The binder covers a surface of Roseiflexus castenholzii 3-dehydroquinate dehydratase made up of an exposed β-strand edge, the loops around it and a neighbouring helix bearing both hydrophobic and charged side chains. This 63-residue minibinder pairs its first strand with that edge and lays its first helix against the target's helix.

Target sequence: MKILVIHGPNLNMLGRREPEVYGSVTLDEINAILQERAAAVGVTLLTVQSNHEGALIDFLQAEGWDADGIIINPGALTHYGLALRDALAMLKAPIIEVHLSNVYRREPFRHTSVIAPVATGQIAGLGWRGYLLAIEWLLGTRGQGPGTRDQALGTRD

Starting binder: KNAWLSPEGNARYAERVVEEIREVLEENGGKVPPSDDVVIRFWNQDTGEVTVEITQEDALAAQ

This is the structural model for those sequences.
Amino acid sequence: MKILVIHGPNLNMLGRREPEVYGSVTLDEINAILQERAAAVGVTLLTVQSNHEGALIDFLQAEGWDADGIIINPGALTHYGLALRDALAMLKAPIIEVHLSNVYRREPFRHTSVIAPVATGQIAGLGWRGYLLAIEWLLGTRGQGPGTRDQALGTRD
Amino acid sequence: KNAWLSPEGNARYAERVVEEIREVLEENGGKVPPSDDVVIRFWNQDTGEVTVEITQEDALAAQ
Repeated sequence: MKILVIHGPNLNMLGRREPEVYGSVTLDEINAILQERAAAVGVTLLTVQSNHEGALIDFLQAEGWDADGIIINPGALTHYGLALRDALAMLKAPIIEVHLSNVYRREPFRHTSVIAPVATGQIAGLGWRGYLLAIEWLLGTRGQGPGTRDQALGTRD
Repeated sequence: KNAWLSPEGNARYAERVVEEIREVLEENGGKVPPSDDVVIRFWNQDTGEVTVEITQEDALAAQ
């Protein structure tokens, strides 16, 4: 099983800027938590962060075709990143859109996600634990090898 | 496209979500900032039907 974790613009600054909005946990700490969780169950986890939409697209094109799940926090690209949306729409894997804060309680331009129409689910307002819940959802699809998409969630809880 | 989790799988996931929300509340001394709502939504991509939806209010009501 291979899972991709995509971090959009400015997310490399987590823990340094606006901790009241985004929390004090760093991106490296989030990636470490997810890597530890994946390693415990023998899942390959690949992560990328970029401030450049094209770099995120290139990563998705390189690694996305054989991925079994995608976790994405698009940052501000959530609201206008149509090229990123199109890159995600080409993929077969379930896509979980994550936001650290509740974007629906902020500026009106943050109320619309261009990623949501191609996503399988959305998690917002739980800080770093949103990523944890995203990977746990994807791990619940294990046994989704070729031709097996109807299997039940794992019994880990 | 396809349903990824069974009805039982979705129920187990919802229980896990409630557990994680409780951890957030405990870490903040039982206080959640009044301006923040938790929104979790998953849907069946074939039908458009919402399969899981959890808000802060839903989590606070679950004991």

All structures and binding effects here are computed estimates, with no experimental test behind them. Each trial mutates the current lead, the best design so far, and is compared with it. Mutations always refer to the binder.

## Trial 1: p.Arg12Ala/p.Arg16Leu

Two arginines in the binder's helix are replaced. Arg12 has no steady partner, while Arg16 forms a salt bridge with target Glu136. Predicted binding is essentially unchanged, and neither mutation is kept. Leu16 still touches Glu136, Ala12 meets target Pro146, and the binder's N-terminal loop gains contacts, which may offset the lost charge pair.

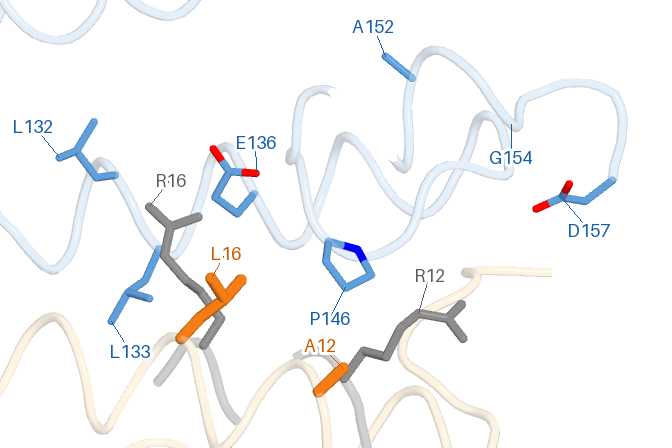
The p.Arg12Ala/p.Arg16Leu sites near target Glu136 and Pro146, with old side chains gray, new ones orange and target residues blue. In every panel, a dashed line is a polar contact in that particular model; some don't hold up in repeat predictions, and the text doesn't count them.

## Trial 2: p.Trp4His/p.Gln45Thr

Both positions lie in binder loops. Trp4 rests on target Pro94 and Trp137, and Gln45 hydrogen-bonds to the target backbone at Ala119 while touching Thr120. The pair is predicted to be harmless but brings no gain, so the current lead stays. Both new side chains only graze the target, while binder Lys1 gains hydrogen bonds to the backbone of target Leu88, Leu91 and Lys92. Losses and gains may cancel.

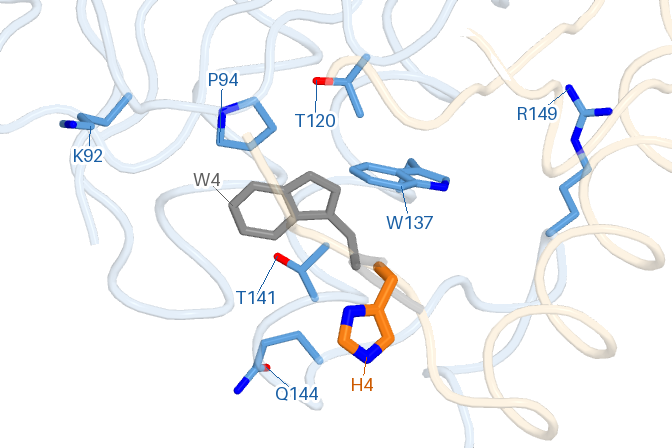
The p.Trp4His site with target Lys92, Pro94, Trp137 and Thr141.

## Trial 3: p.Trp4Ser

Binder Trp4 alone changes, giving up the ring that lies against target Pro94 and Trp137. The variant is predicted to bind better and becomes the current lead. Ser4 makes little contact, but the binder shifts and its Lys1 again bonds to the target backbone at Leu88, Leu91 and Lys92. Removing the bulky ring plausibly lets the N-terminus settle there. Those bonds also appear in trial 2 without a net gain, so they may be only part of the explanation.

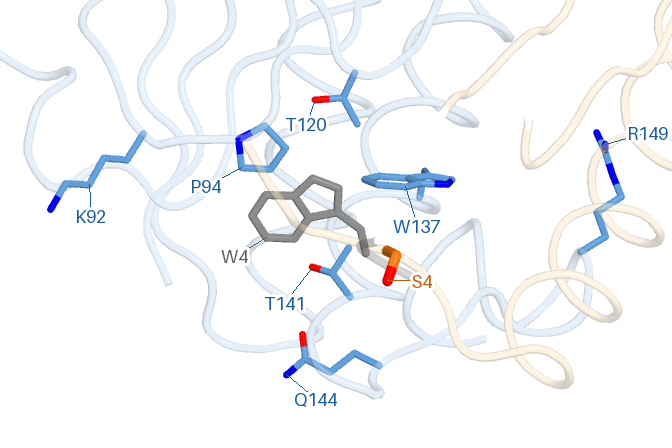
The p.Trp4Ser site with target Lys92, Pro94, Trp137 and Thr141.

## Trial 4: p.Tyr13Ile

Tyr13, in the binder's helix, lies against target Leu133, Glu136, Trp137 and Pro146 and hydrogen-bonds to the Leu133 backbone. With isoleucine, predicted binding is greatly reduced, and the mutation is dropped. The binder can no longer be placed reliably. A short, branched side chain lacks both the ring and the hydroxyl, and probably cannot anchor one helix to the other.

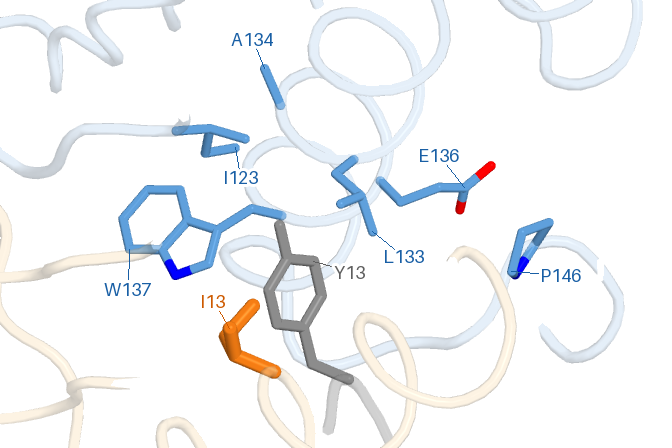
The p.Tyr13Ile site among target Leu133, Glu136 and Trp137.

## Trial 5: p.Ile40Gln/p.Arg41Leu

In the binder's strand, Ile40 contacts target Ile123 and Leu126, and Arg41 pairs backbone to backbone with target Gln122. The variant is far inferior by the score and is set aside. No dependable bound arrangement emerges. A polar amide may suit the hydrophobic patch poorly, but this trial cannot separate that from the loss of arginine.

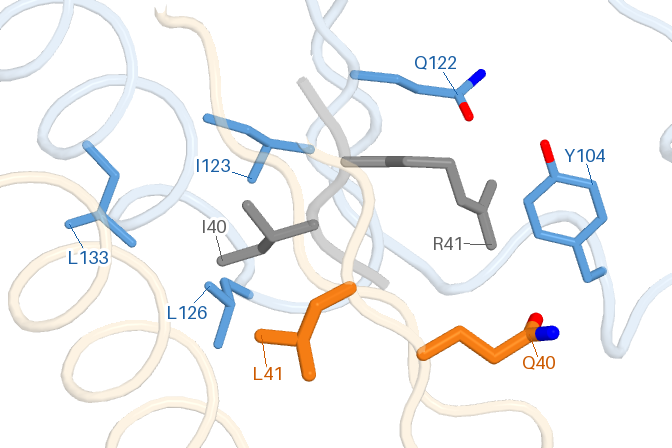
The p.Ile40Gln/p.Arg41Leu variant laid onto the earlier design's pose, near target Tyr104, Gln122, Ile123 and Leu126.

## Trial 6: p.Arg16Trp/p.Ile40His

Rings replace binder Arg16, the salt-bridge partner of target Glu136, and binder Ile40, which sits on target Ile123 and Leu126. The modelled interface deteriorates, and the current lead stands. Trp16 spreads over target Leu132, Leu133, Glu136 and the C-terminal tail, but His40 retains only Ile123. The Glu136 salt bridge disappears, as does one between binder Glu23 and target Arg129. The added surface apparently fails to repay these losses, though either mutation could be responsible.

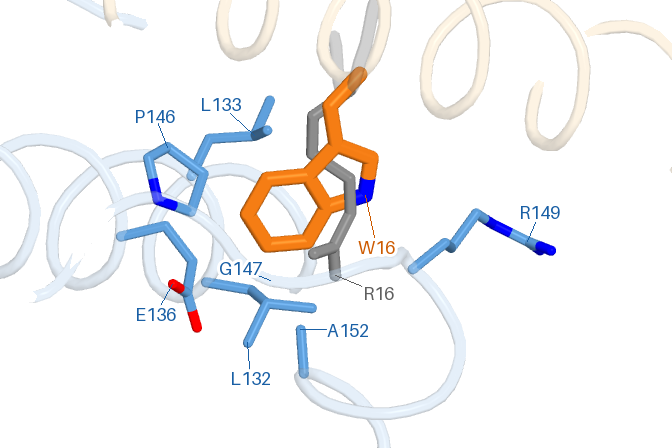
The p.Arg16Trp site with target Leu132, Leu133, Glu136, Pro146 and Arg149.

## Trial 7: p.Lys1Val/p.Val17Met

Binder Lys1 bonds to the target backbone at Leu88, Leu91 and Lys92 and touches Ile95, while Val17 in the binder's helix meets target Leu133. Together the mutations are predicted to be harmful, and neither is retained. The placement is too uncertain to read new contacts. Valine lacks lysine's reach and side-chain amine, and methionine may crowd the space between the helices, so either could contribute.

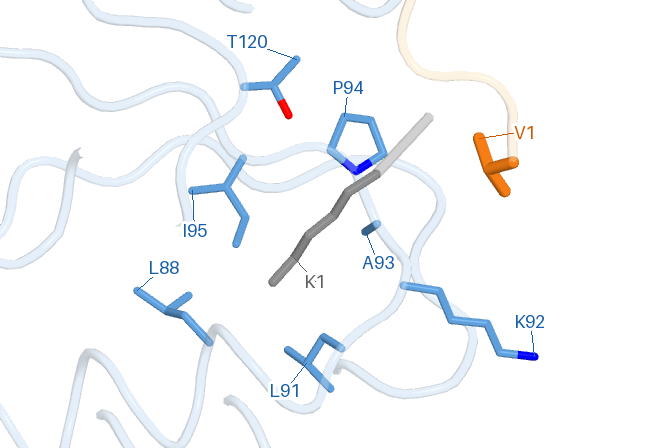
The p.Lys1Val site laid onto the earlier design's pose, near target Leu88, Leu91, Lys92 and Ile95.

## Trial 8: p.Glu27Asp

This mutation shortens an acidic side chain on the binder's helix that pairs with target Arg129. Predicted binding is about the same, and Glu27 stays. Aspartate makes the same salt bridge, suggesting that the flexible arginine accommodates either length.

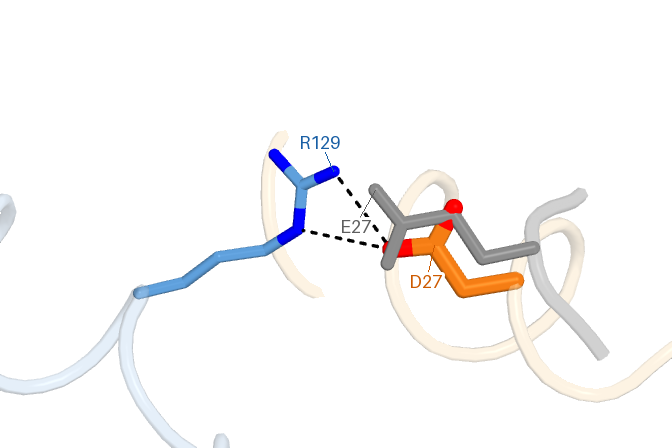
The p.Glu27Asp site opposite target Arg129.

## Trial 9: p.Gln45Leu

Binder Gln45 touches target Thr120 and hydrogen-bonds to the Ala119 backbone. Leucine is predicted to be harmless, with no advantage, and is not adopted. It rests against Ala119 without the hydrogen bond, while binder Lys1 gains one to the backbone of target Ala89. As in trial 2, the glutamine's bond appears dispensable.

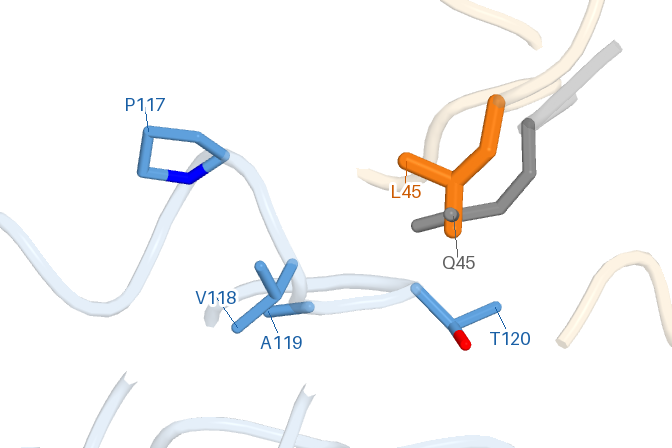
The p.Gln45Leu site beside target Val118, Ala119 and Thr120.

## Trial 10: p.Glu20Gln/p.Phe42Gly

Glu20 in the binder's helix forms a salt bridge with target Arg129 and touches Leu133. Phe42 in the binder's strand nestles among target Ile96, Gly121, Ile123 and Trp137. The variant is predicted to bind far worse and is discarded. It has no trustworthy position on the target. A charge pair and a large hydrophobic side chain vanish together, so their shares of the loss are unresolved here.

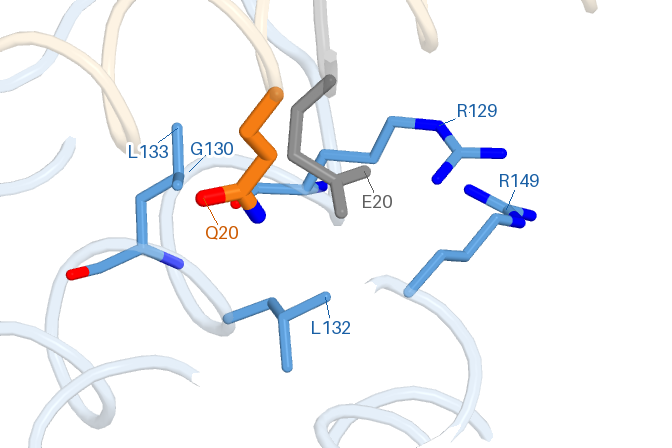
The p.Glu20Gln site laid onto the earlier design's pose, near target Arg129, Leu132 and Leu133.

## Trial 11: p.Glu19His

Glu19, on the binder's helix, only brushes Thr148 and Arg149 in the target's tail. Histidine leaves predicted binding effectively unchanged and is not carried forward. It finds no lasting partner, which fits a position on the fringe of the interface.

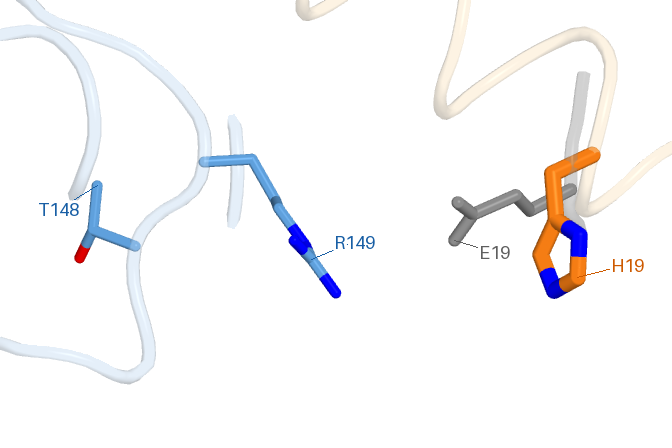
The p.Glu19His site with target Thr148 and Arg149.

## Trial 12: p.Asp36Leu/p.Val38Leu

In the loop before the binder's strand, Asp36 scarcely reaches target Arg105, and Val38 contacts target Leu126. The modelled interface improves greatly, and both mutations join the current lead. Both leucines now lie against Leu126, and binder Asp37 between them gains a backbone hydrogen bond with target Gly125. Covering the target's leucine with hydrophobic side chains probably seats the loop and extends the backbone pairing. Neither mutation is tested alone, so the credit belongs to the pair.

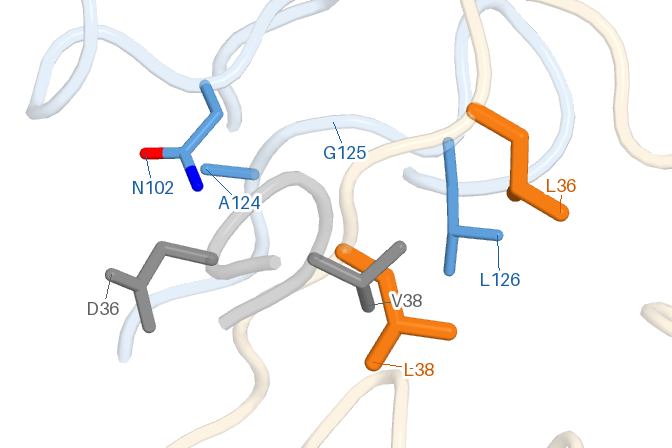
The p.Asp36Leu/p.Val38Leu sites near target Asn102, Gly125 and Leu126.

## Trial 13: p.Arg41Leu

Binder Arg41, whose backbone pairs with target Gln122, now changes by itself. Leucine is predicted to be very harmful and is rejected. No reliable complex results, so this mutation alone could account for trial 5. The contacts do not explain why, since leucine can make the same backbone bond.

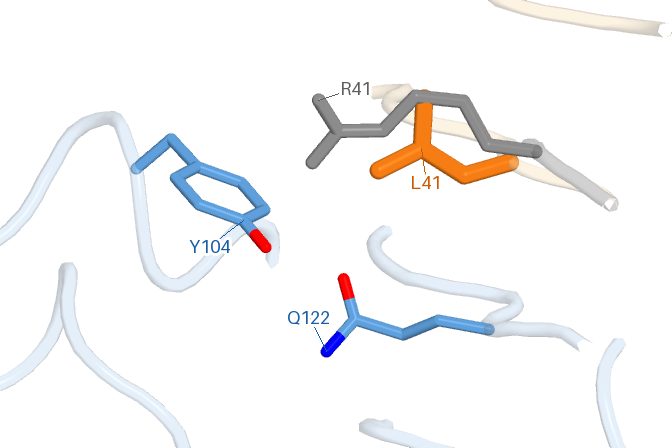
The p.Arg41Leu site with target Tyr104 and Gln122.

## Trial 14: p.Phe42Gly

This single mutation removes the binder ring lodged among target Ile96, Gly121, Ile123 and Trp137. Predicted binding is sharply reduced, so Phe42 remains. The binder's placement becomes uncertain, as in trial 10, even with its Glu20 intact. Glycine probably leaves a hydrophobic hollow empty and makes the pairing strand too flexible.

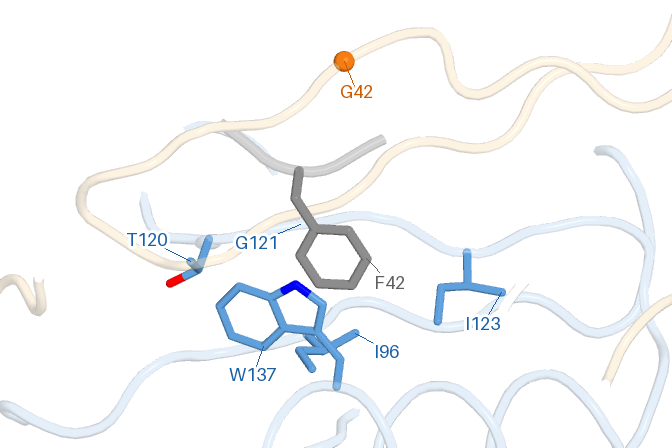
The p.Phe42Gly variant laid onto the earlier design's pose, among target Ile96, Gly121, Ile123 and Trp137.

## Trial 15: p.Trp43Asn

Trp43 in the binder's strand lies along target Ala119 through Gln122 and hydrogen-bonds to the backbone of Ala119 and Thr120. By the score, asparagine is far inferior, and tryptophan is kept. Asn43 preserves those hydrogen bonds but loses the broad packing, and binder Gln45 loses contacts with target Val118 and Ala119. This suggests that the ring's surface supplies something hydrogen bonds alone cannot.

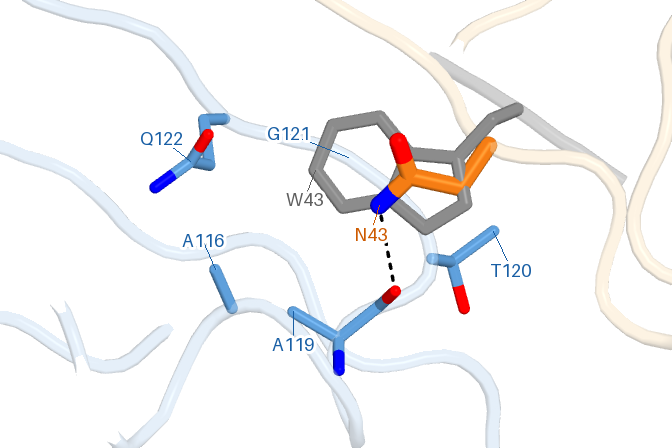
The p.Trp43Asn site along target Ala119, Thr120, Gly121 and Gln122.

## Trial 16: p.Ile21Val/p.Val39Glu

Ile21 in the binder's helix is in marginal contact with target Leu126, and Val39 in its strand pairs with the backbone of target Ala124. Predicted binding is improved, and this variant becomes the current lead. Val21 remains marginal, while Glu39 keeps the backbone pairing and adds a hydrogen bond to target Asn102. Binder Glu23 loses its salt bridge to target Arg129. The new hydrogen bond is a plausible source of the gain, although neither mutation is isolated.

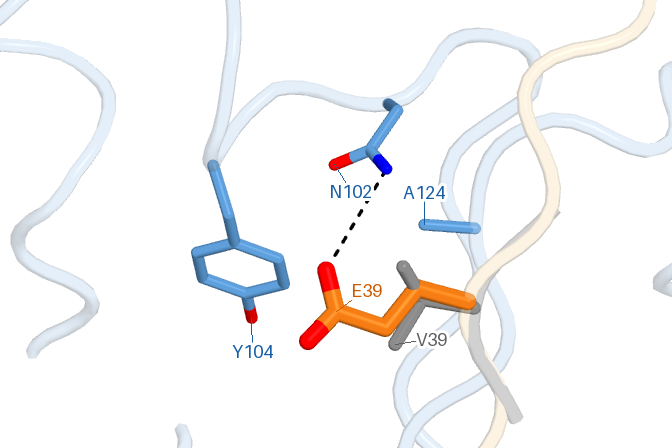
The p.Val39Glu site near target Asn102, Tyr104 and Ala124.

## Trial 17: p.Lys1Met/p.Glu20Leu

Hydrophobic residues replace binder Lys1, which bonds to the target backbone at Leu88, Leu91 and Lys92, and binder Glu20, which pairs with target Arg129. The variant is predicted to bind worse and is not kept. Met1 merely touches Lys92, and Leu20 trades the salt bridge for packing against target Leu126, Arg129, Leu132 and Leu133. Binder Trp43 also loses its hold on target Ala119. The polar contacts seem worth more than the new packing, though the cost cannot be assigned to either position.

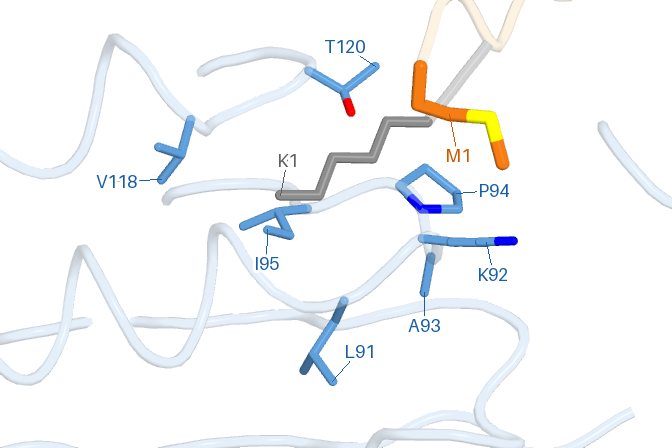
The p.Lys1Met site beside target Leu91, Lys92 and Ile95.

## The best design and what the target favors

The best design is the variant from trial 16, which carries p.Trp4Ser/p.Ile21Val/p.Asp36Leu/p.Val38Leu/p.Val39Glu and is predicted to bind far better than the start.

Final binder: KNASLSPEGNARYAERVVEEVREVLEENGGKVPPSLDLEIRFWNQDTGEVTVEITQEDALAAQ

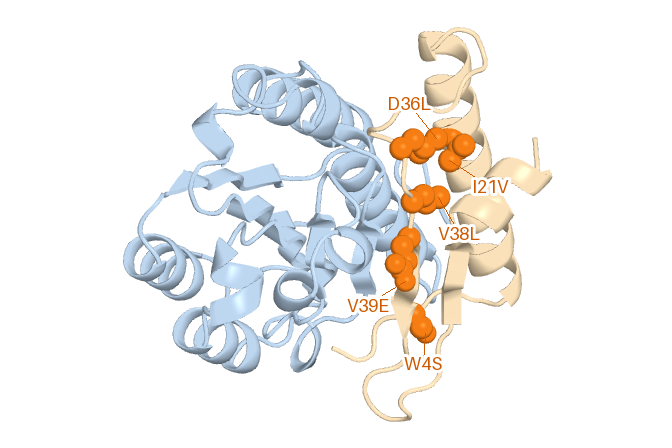
The whole final complex, with the target pale blue, the binder pale orange and side chains that differ from the start as orange spheres.

The predictions favor a binder strand that pairs with the target's edge from Thr120 to Gly125 and carries large aromatic side chains: Phe42 between target Ile96, Ile123 and Trp137, and Trp43 along the edge itself. They also favor arginine over leucine at binder position 41, for unclear reasons, and Tyr13 on the binder's helix against target Leu133 and Trp137. A small serine is preferred to tryptophan at binder position 4.

Paired mutations give less direct support for binder leucines at 36 and 38 over target Leu126, a hydrophobic residue at 40 against target Ile123, and a glutamate at 39 within reach of target Asn102. The same caution applies to keeping binder Lys1 on the target backbone and binder Glu20 opposite target Arg129. Binder positions 12, 16, 19, 27 and 45 each tolerate at least one substitution.

The changes to avoid, by these predictions, are stripping the rings from binder positions 13, 42 or 43, placing leucine at 41, and giving up well-placed polar contacts merely to add hydrophobic surface.